The binder, a 126-residue nanobody, covers a surface where a helix lies beside a strand on the acetolactate synthase small subunit from Alteromonadaceae.

Target sequence, possibly one domain of the protein: MQYQIELHLNNQPAALERVLQVVRYRQFQLEALQMQPQGQDKLTVQLKVSGQQSINILTSQLNKLYDLARLTIQHELPLQATA

Starting binder: DVQLVESGGGLVQAGGSLRVSCAASGRTEIILSSGWFRQAPGKEREFVAAIDRYGRSTYYADSVKGRFTISRDSAKNTVYLQMNSLKPEDTAVYYCAASNTIYKGGPKYPEDYDYWGQGTQVTVSS

Predicted complex (target, then binder):
Amino acid sequence: MQYQIELHLNNQPAALERVLQVVRYRQFQLEALQMQPQGQDKLTVQLKVSGQQSINILTSQLNKLYDLARLTIQHELPLQATA
Amino acid sequence: DVQLVESGGGLVQAGGSLRVSCAASGRTEIILSSGWFRQAPGKEREFVAAIDRYGRSTYYADSVKGRFTISRDSAKNTVYLQMNSLKPEDTAVYYCAASNTIYKGGPKYPEDYDYWGQGTQVTVSS
Repeated sequence: MQYQIELHLNNQPAALERVLQVVRYRQFQLEALQMQPQGQDKLTVQLKVSGQQSINILTSQLNKLYDLARLTIQHELPLQATA
Repeated sequence: DVQLVESGGGLVQAGGSLRVSCAASGRTEIILSSGWFRQAPGKEREFVAAIDRYGRSTYYADSVKGRFTISRDSAKNTVYLQMNSLKPEDTAVYYCAASNTIYKGGPKYPEDYDYWGQGTQVTVSS
């Protein structure tokens, strides 16, 4: 399963490193990374991740980060569940 | 890809209590925020309550604070709205909504939500 995750962070020292530590600690593979500074104190990070585990393990831990202001999740593949 | 179905609406006397439920199905892992809105006849849809997926943050409209409680059962992918001390002014169709975003301040506007249920009628008689 692949997911794209967008994070809006306060740009504190090591904010990106803390995000990446969570990804590796939870044994997700990082497939892509893009980062854009937003003014002086904000950071937008887009991650593409894959793994065998539930994505909720990762998003739960990312949500605990002090620096996180917003987390959005999108899937990479179309959903198969239709009415 | 995500379907929301409300249940538990009905008729209740003023001062009474009612619990409505919102069951999610489909790709529920992308639901990071859930909320309730309501719409009375002739009025705009208004925010009632919201909860993040992890239960840490809850948000309420001023008109329902102290009377309504939002909660989530993660094992069942179900969000509840416990409505106590009901008033005739609470009469409305209650809509469940879900978003793939979580953020500080909570998603309080209809535009913040990606998925909606069909609504369940709550009627409070005087």

Numbering runs sequentially along each chain, not by an antibody scheme. At the start, the binder's CDR3 pairs backbone to backbone with target strand residues A69, L71 and I73. CDR2 meets the target helix at N56, T59 and S60, and CDR1 lies over the target's Y3, I55, I73 and H75.

All structures and outcomes here are computed, and none is confirmed by experiment. Each round changes the parent, meaning the best design so far.

Q: If we introduce G26D+E29R+Y54E+R56F, should we expect the binder to improve?

A: No, expect a decline. In the parent, binder E29 hydrogen-bonds to target Y3, binder Y54 bonds to target T59 and S60, and binder R56 sits near the like-charged target K64. Binder G26 makes no steady contact. The variant cannot be placed reliably, so its new contacts are unknown, though the charge reversal at 29 is one possible cause.

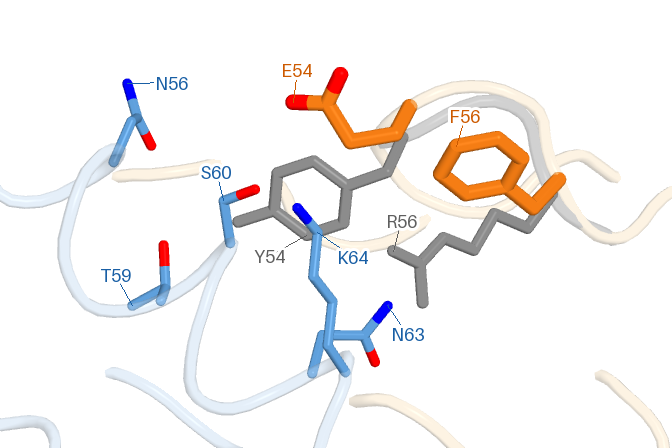
Y54E and R56F laid onto the parent's pose near target T59, S60 and K64, with old side chains gray, new ones orange and target residues blue. Throughout, dashed lines are the polar contacts of just the one model drawn; some don't hold up in repeat predictions, and the text doesn't count them.

Q: With Y54E+I102V, is binding to the target tightened or loosened?

A: Loosened, by the look of the prediction. Binder Y54 rests against the target helix, while binder I102 touches target N63 and pairs with the backbone of target L71. A charge in place of the ring and a shorter side chain at 102 may cover the helix less well, but no dependable pose confirms this.

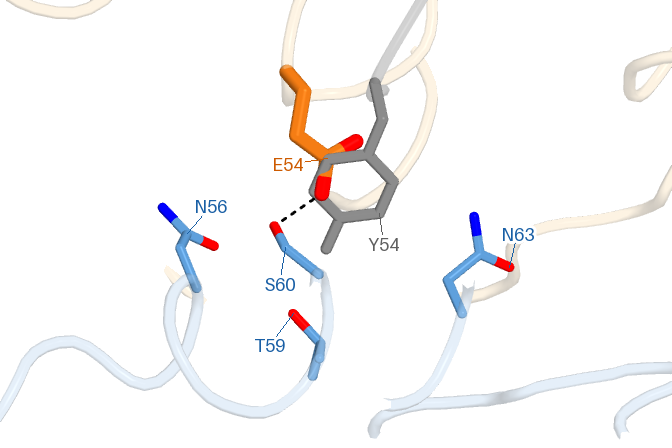
Y54E beside target N56, T59, S60 and N63.

Q: What's the binding outcome of R53S+R56W+T101S+I102M?

A: A predicted reduction. The parent's R53 hydrogen-bonds to target N56, which serine is probably too short to reach. Binder T101 and I102 are both beta-branched, a shape that suits strand pairing, and neither replacement is. With the variant's position uncertain, these effects cannot be separated from that of the bulky tryptophan.

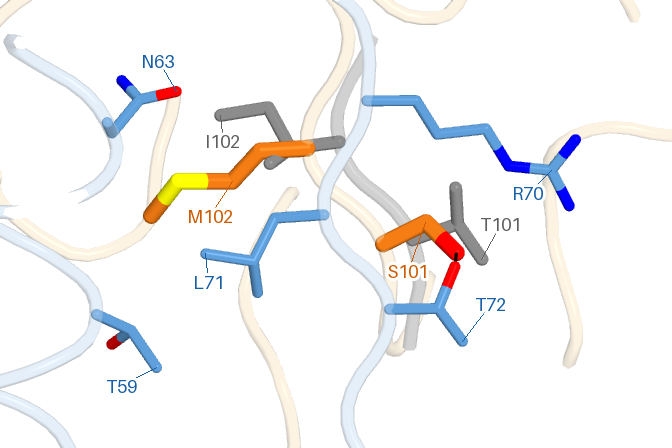
I102M and T101S with target N63, R70, L71 and T72.

Q: Is binding gained or reduced with R53L+N100P?

A: Reduced, as modelled, and the binder finds no settled position. Leucine cannot make the hydrogen bond from binder R53 to target N56. Binder N100 pairs with the backbone of target I73, and proline, which has no amide hydrogen and restricts the chain, plausibly disturbs that pairing.

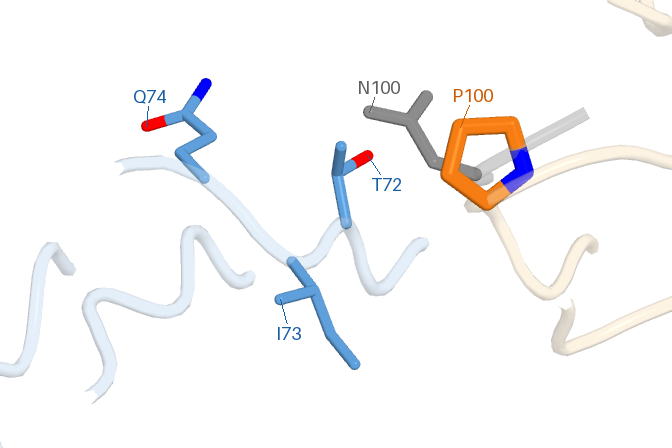
N100P next to target T72, I73 and Q74.

Q: Does the R56E+K104L variant gain or lose affinity compared with the parent?

A: It loses predicted affinity. Glutamate at binder position 56 looks like a natural partner for target K64, and binder K104 holds target A69 through backbone atoms that leucine also has. The parent's contacts therefore do not explain the loss, and the variant offers no trustworthy pose to inspect.

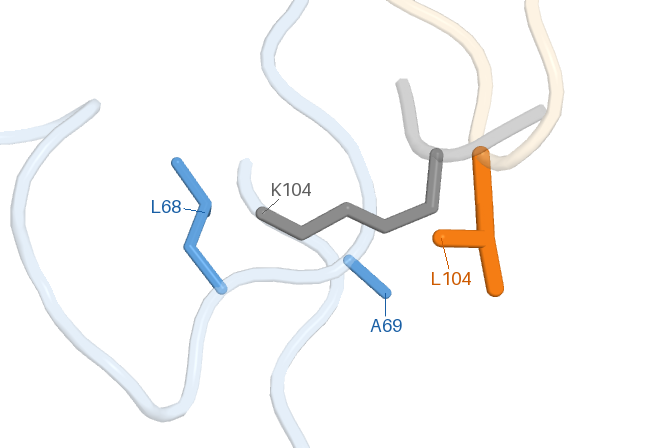
K104L laid onto the parent's pose, near target L68 and A69.

Q: If we introduce Y54F+N100H+I102Y+K104P, should we expect an improvement?

A: No, a decline is expected. Binder positions 100, 102 and 104 pair with target I73, L71 and A69, and all change at once, while position 54 loses its hydroxyl. Larger rings and a proline could distort the paired segment, although the modelled complex is too uncertain to show it.

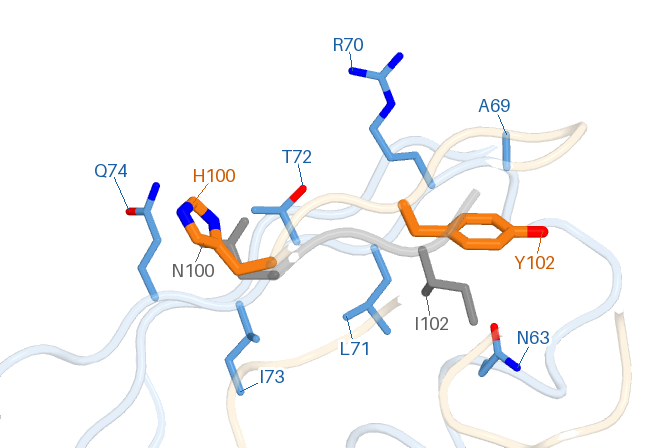
N100H and I102Y laid onto the parent's pose, by target N63 and A69 through Q74.

Q: With R27K+L32I+R56G+Y103H, is binding tightened or loosened?

A: Loosened, going by the model. In the parent, R27 lies against target H75 and L79, L32 against target I73, and Y103 against target R70. Each of these side chains is reshaped, and glycine may make CDR2 more flexible. Small packing losses could add up, but the new contacts remain unresolved.

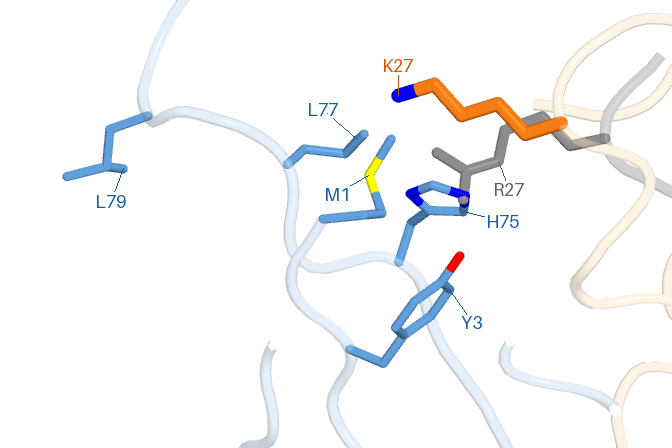
R27K among target Y3, H75, L77 and L79.

Q: What's the binding outcome of Y103T+K104E?

A: A computed reduction, with no clear placement of the binder. Threonine removes the ring that leans on target R70. Glutamate reverses the binder's charge near target L68 and A69, where backbone carbonyls may suit a positive group better. Either change could be responsible.

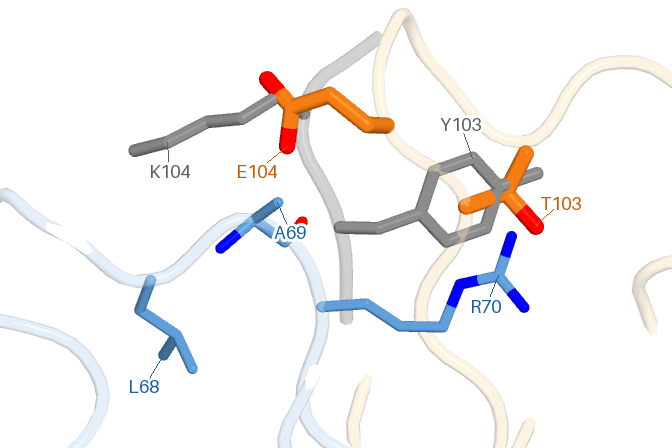
K104E and Y103T laid onto the parent's pose, near target L68, A69 and R70.

Q: Is binding gained or reduced with R27K+T101V?

A: Reduced, in the prediction. Valine has nearly the shape of binder T101 but lacks the hydroxyl that bonds to target T72. Lysine keeps the charge of binder R27 but offers target H75 no flat guanidinium group. The missing hydroxyl is a reasonable suspect, though it is not tested alone and the pose is unreliable.

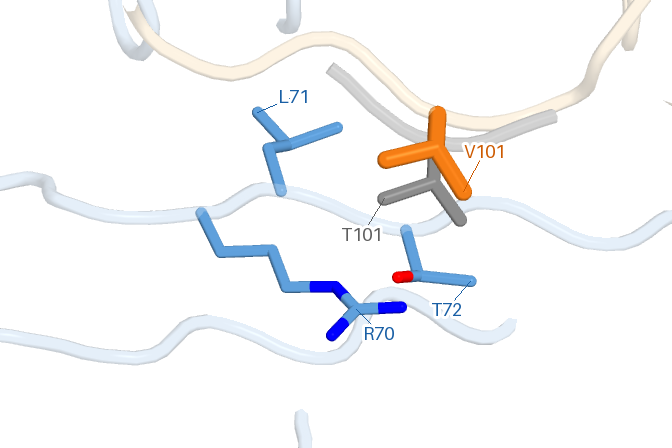
T101V facing target R70, L71 and T72.

Q: Does the Y54R+R56K variant gain or lose affinity compared with the parent?

A: It is predicted to lose affinity. The binder gives up its ring against target T59 and S60 and adds positive charge to a loop already close to target K64. Repulsion is a plausible reading, but there is no well-defined complex to check it against.

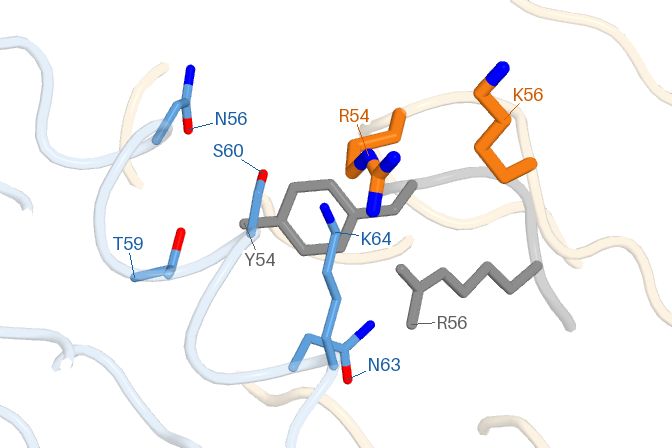
Y54R and R56K near target T59, S60, N63 and K64.

Q: If we introduce R27Y+I30A+R53K+K104R, should we expect the binder to improve?

A: No, expect weaker binding. Alanine trims away most of binder I30, which touches target I73. The other changes alter the binder residues that meet target H75, N56 and A69. The variant does not dock convincingly, and the shared result says little about any single change.

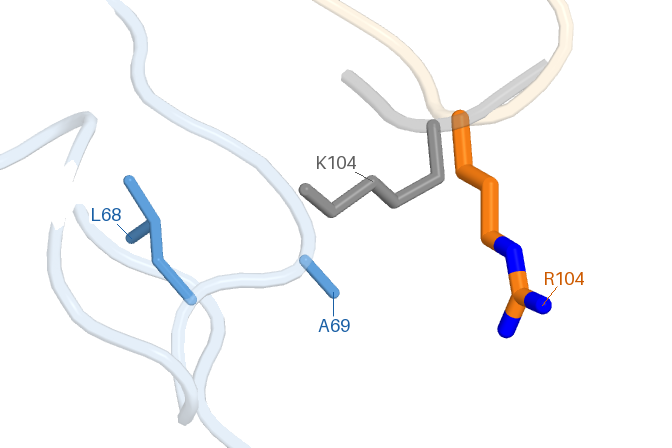
K104R laid onto the parent's pose, beside target L68 and A69.

Q: With Y54N+I102T, is binding tightened or loosened?

A: Loosened, the computation suggests. Binder Y54 and I102 both lie against the target helix, around T59, S60 and N63, and both become smaller and more polar. Poorer packing there is a possible cause, though the variant's arrangement is uncertain.

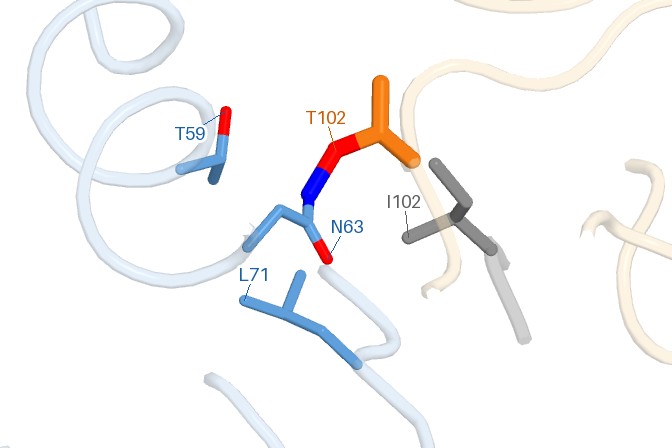
I102T with target T59, N63 and L71.

Q: What's the binding outcome of L32D+Y54I?

A: An expected reduction. Binder L32 makes a hydrophobic contact with target I73, where burying aspartate would probably be costly, and isoleucine replaces the flat ring against target T59 and S60. No reliable pose separates the effects. The starting design is still the parent.

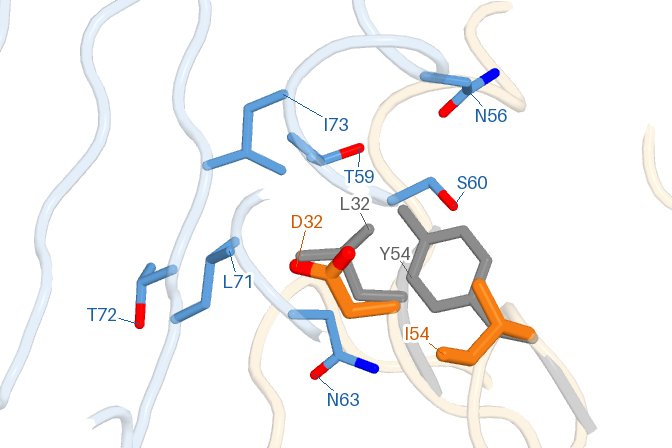
Y54I and L32D laid onto the parent's pose, near target T59, S60 and I73.

Q: Is binding gained or reduced with R27Q+Y103Q?

A: Gained, according to the prediction. Binder Y103 only rests against target R70, whereas Q103 keeps that contact and adds a hydrogen bond, as suits an amide facing an arginine. Binder Q27 still touches target H75 but no longer reaches L79. Nearby, binder E29 and I30 come into contact with target H75, and E29 hydrogen-bonds to it.

The benefit could come from either loop, since neither change is tested alone. Both carry forward into the new parent.

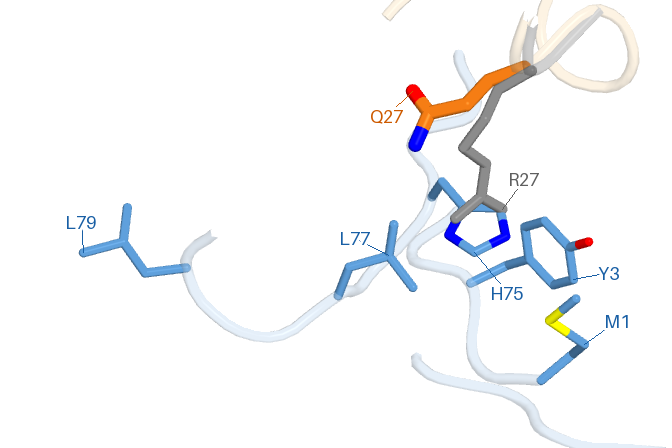
R27Q among target Y3, H75, L77 and L79.

Q: Does the Y54N+R56Y variant gain or lose affinity compared with the parent?

A: Neither; predicted affinity is about the same. Binder Y54 bonds to target T59 and the backbone of S60 and touches S60 and N63, while binder N54 only hydrogen-bonds to S60. Tyrosine at binder position 56 removes the like charge beside target K64 but makes no lasting contact. Lost packing and relieved repulsion may cancel, or neither may matter much. The parent stays.

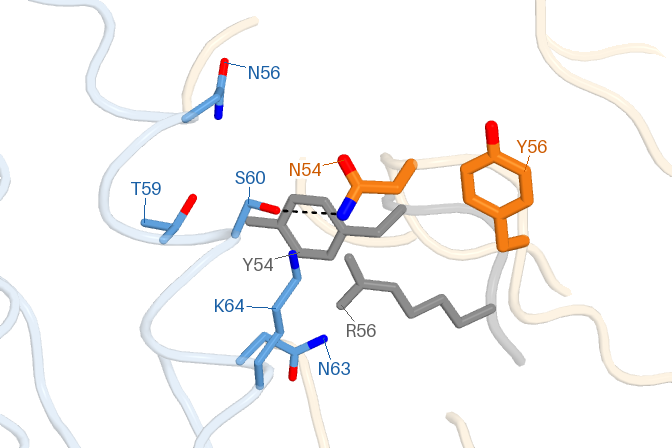
Y54N and R56Y near target T59, S60, N63 and K64.

Q: If we introduce Q27R+Y54F, should we expect the binder to improve?

A: Yes, improvement is expected. Binder F54 gives up the tyrosine's hydrogen bonds and lies against target T59 and S60, which suggests that the hydroxyl is dispensable here. The restored binder R27 touches target H75, as glutamine does, and the backbone of binder E29 gains a hydrogen bond to target N56.

This variant becomes the parent. It improves while undoing R27Q, which hints that Y103Q is the useful part of that earlier pair.

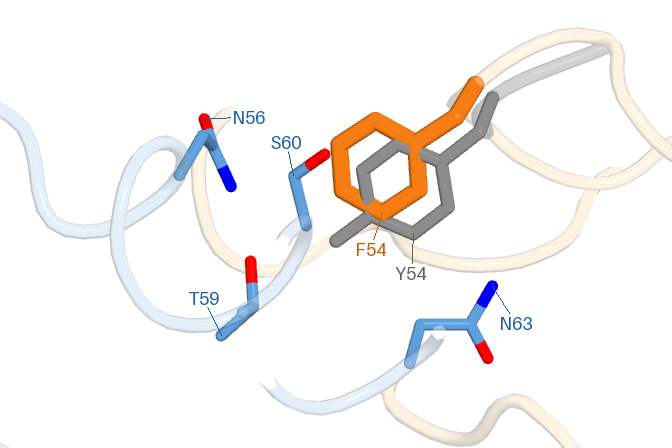
Y54F beside target N56, T59, S60 and N63.

Q: With R53Q+R56D+T101S+K104R, is binding tightened or loosened?

A: Loosened, to judge from the model. Binder Q53 loses the arginine's hydrogen bond and packing with target N56, and binder D56 makes no steady contact where arginine grazes target N63 and K64. Binder S101 keeps the bond to target T72 but shifts its packing from R70 to T72. Binder E29 also loses its bonds to target Y3 and N56.

Binder R104, however, adds hydrogen bonds to target N63, L65 and L68. The losses appear to outweigh these additions, and the parent is kept.

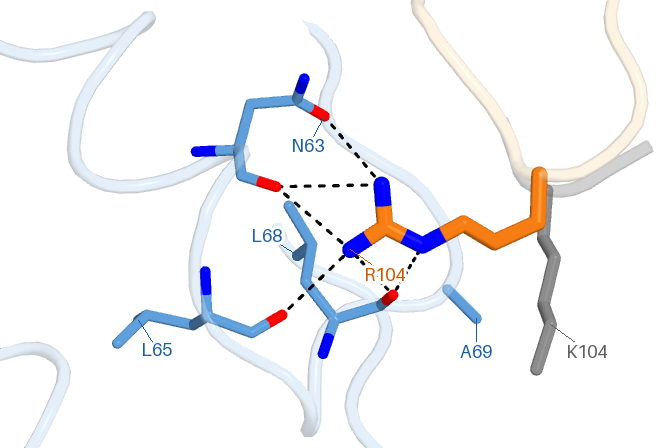
K104R with target N63, L65, L68 and A69.

Q: What's the binding outcome of I30L+K104R+G106P+P110T?

A: A predicted improvement. Binder K104 offers only backbone pairing with target A69. R104 keeps this, rests against A69, and hydrogen-bonds to the side chain of target N63 and the backbones of N63, L65 and L68. Its broad guanidinium group is well suited to the carbonyls left exposed where a helix ends. Binder I30 only brushes target I73 and H75, whereas L30 settles against Y3, I73, Q74 and H75.

Binder R27 gains a bond to target Y3, and the side chain of binder N100 loses its bond to the backbone of target I73. Binder positions 106 and 110 make no steady target contact before or after, though they could affect loop shape. The contacts point to L30 and R104 without isolating either, and all four changes carry forward.

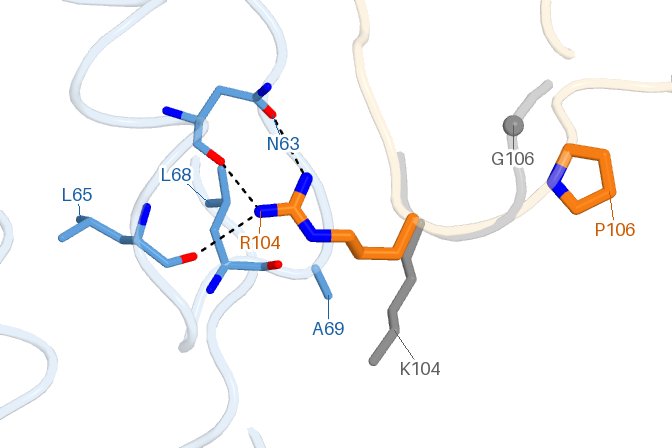
K104R and G106P, with target N63, L65, L68 and A69.

This last variant is the best design overall and is predicted to bind far better than the start, from which it differs by I30L+Y54F+Y103Q+K104R+G106P+P110T.

Final binder: DVQLVESGGGLVQAGGSLRVSCAASGRTELILSSGWFRQAPGKEREFVAAIDRFGRSTYYADSVKGRFTISRDSAKNTVYLQMNSLKPEDTAVYYCAASNTIQRGPPKYTEDYDYWGQGTQVTVSS

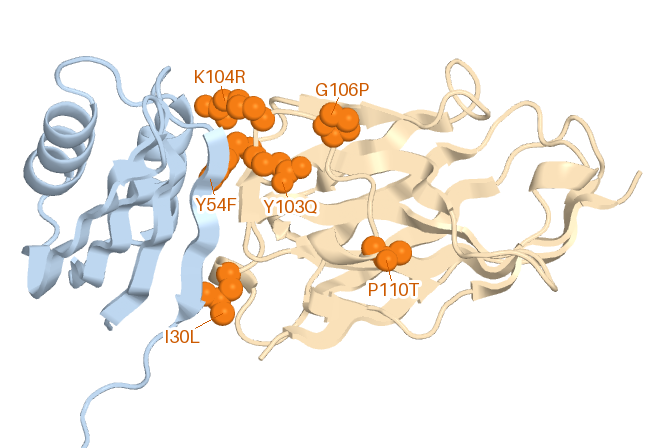
The whole final complex, with the target pale blue, the binder pale orange and side chains that differ from the start as orange spheres.

Against this target, the predictions favor a CDR3 that pairs with the exposed strand, with the backbones of binder N100, I102 and R104 meeting target I73, L71 and A69. Along that segment they favor threonine at 101 to bond with target T72, isoleucine at 102 against target N63, glutamine at 103 to bond with target R70, and arginine at 104 to reach the backbone at the end of the target helix.

In CDR1, they favor leucines at 30 and 32 over target I73, with binder R27 and E29 supplying polar contacts around target Y3 and H75. In CDR2, they favor arginine at 53 for target N56 and phenylalanine at 54 against the helix, although asparagine is tolerated there alongside R56Y. No variant that replaces binder R56 improves, despite the like charge on target K64.

The predictions argue against proline within the paired segment, charged side chains at binder positions 32 or 54, and replacing binder R53 or I102. Every round combines changes, so each of these preferences is an inference from the group in which it appears.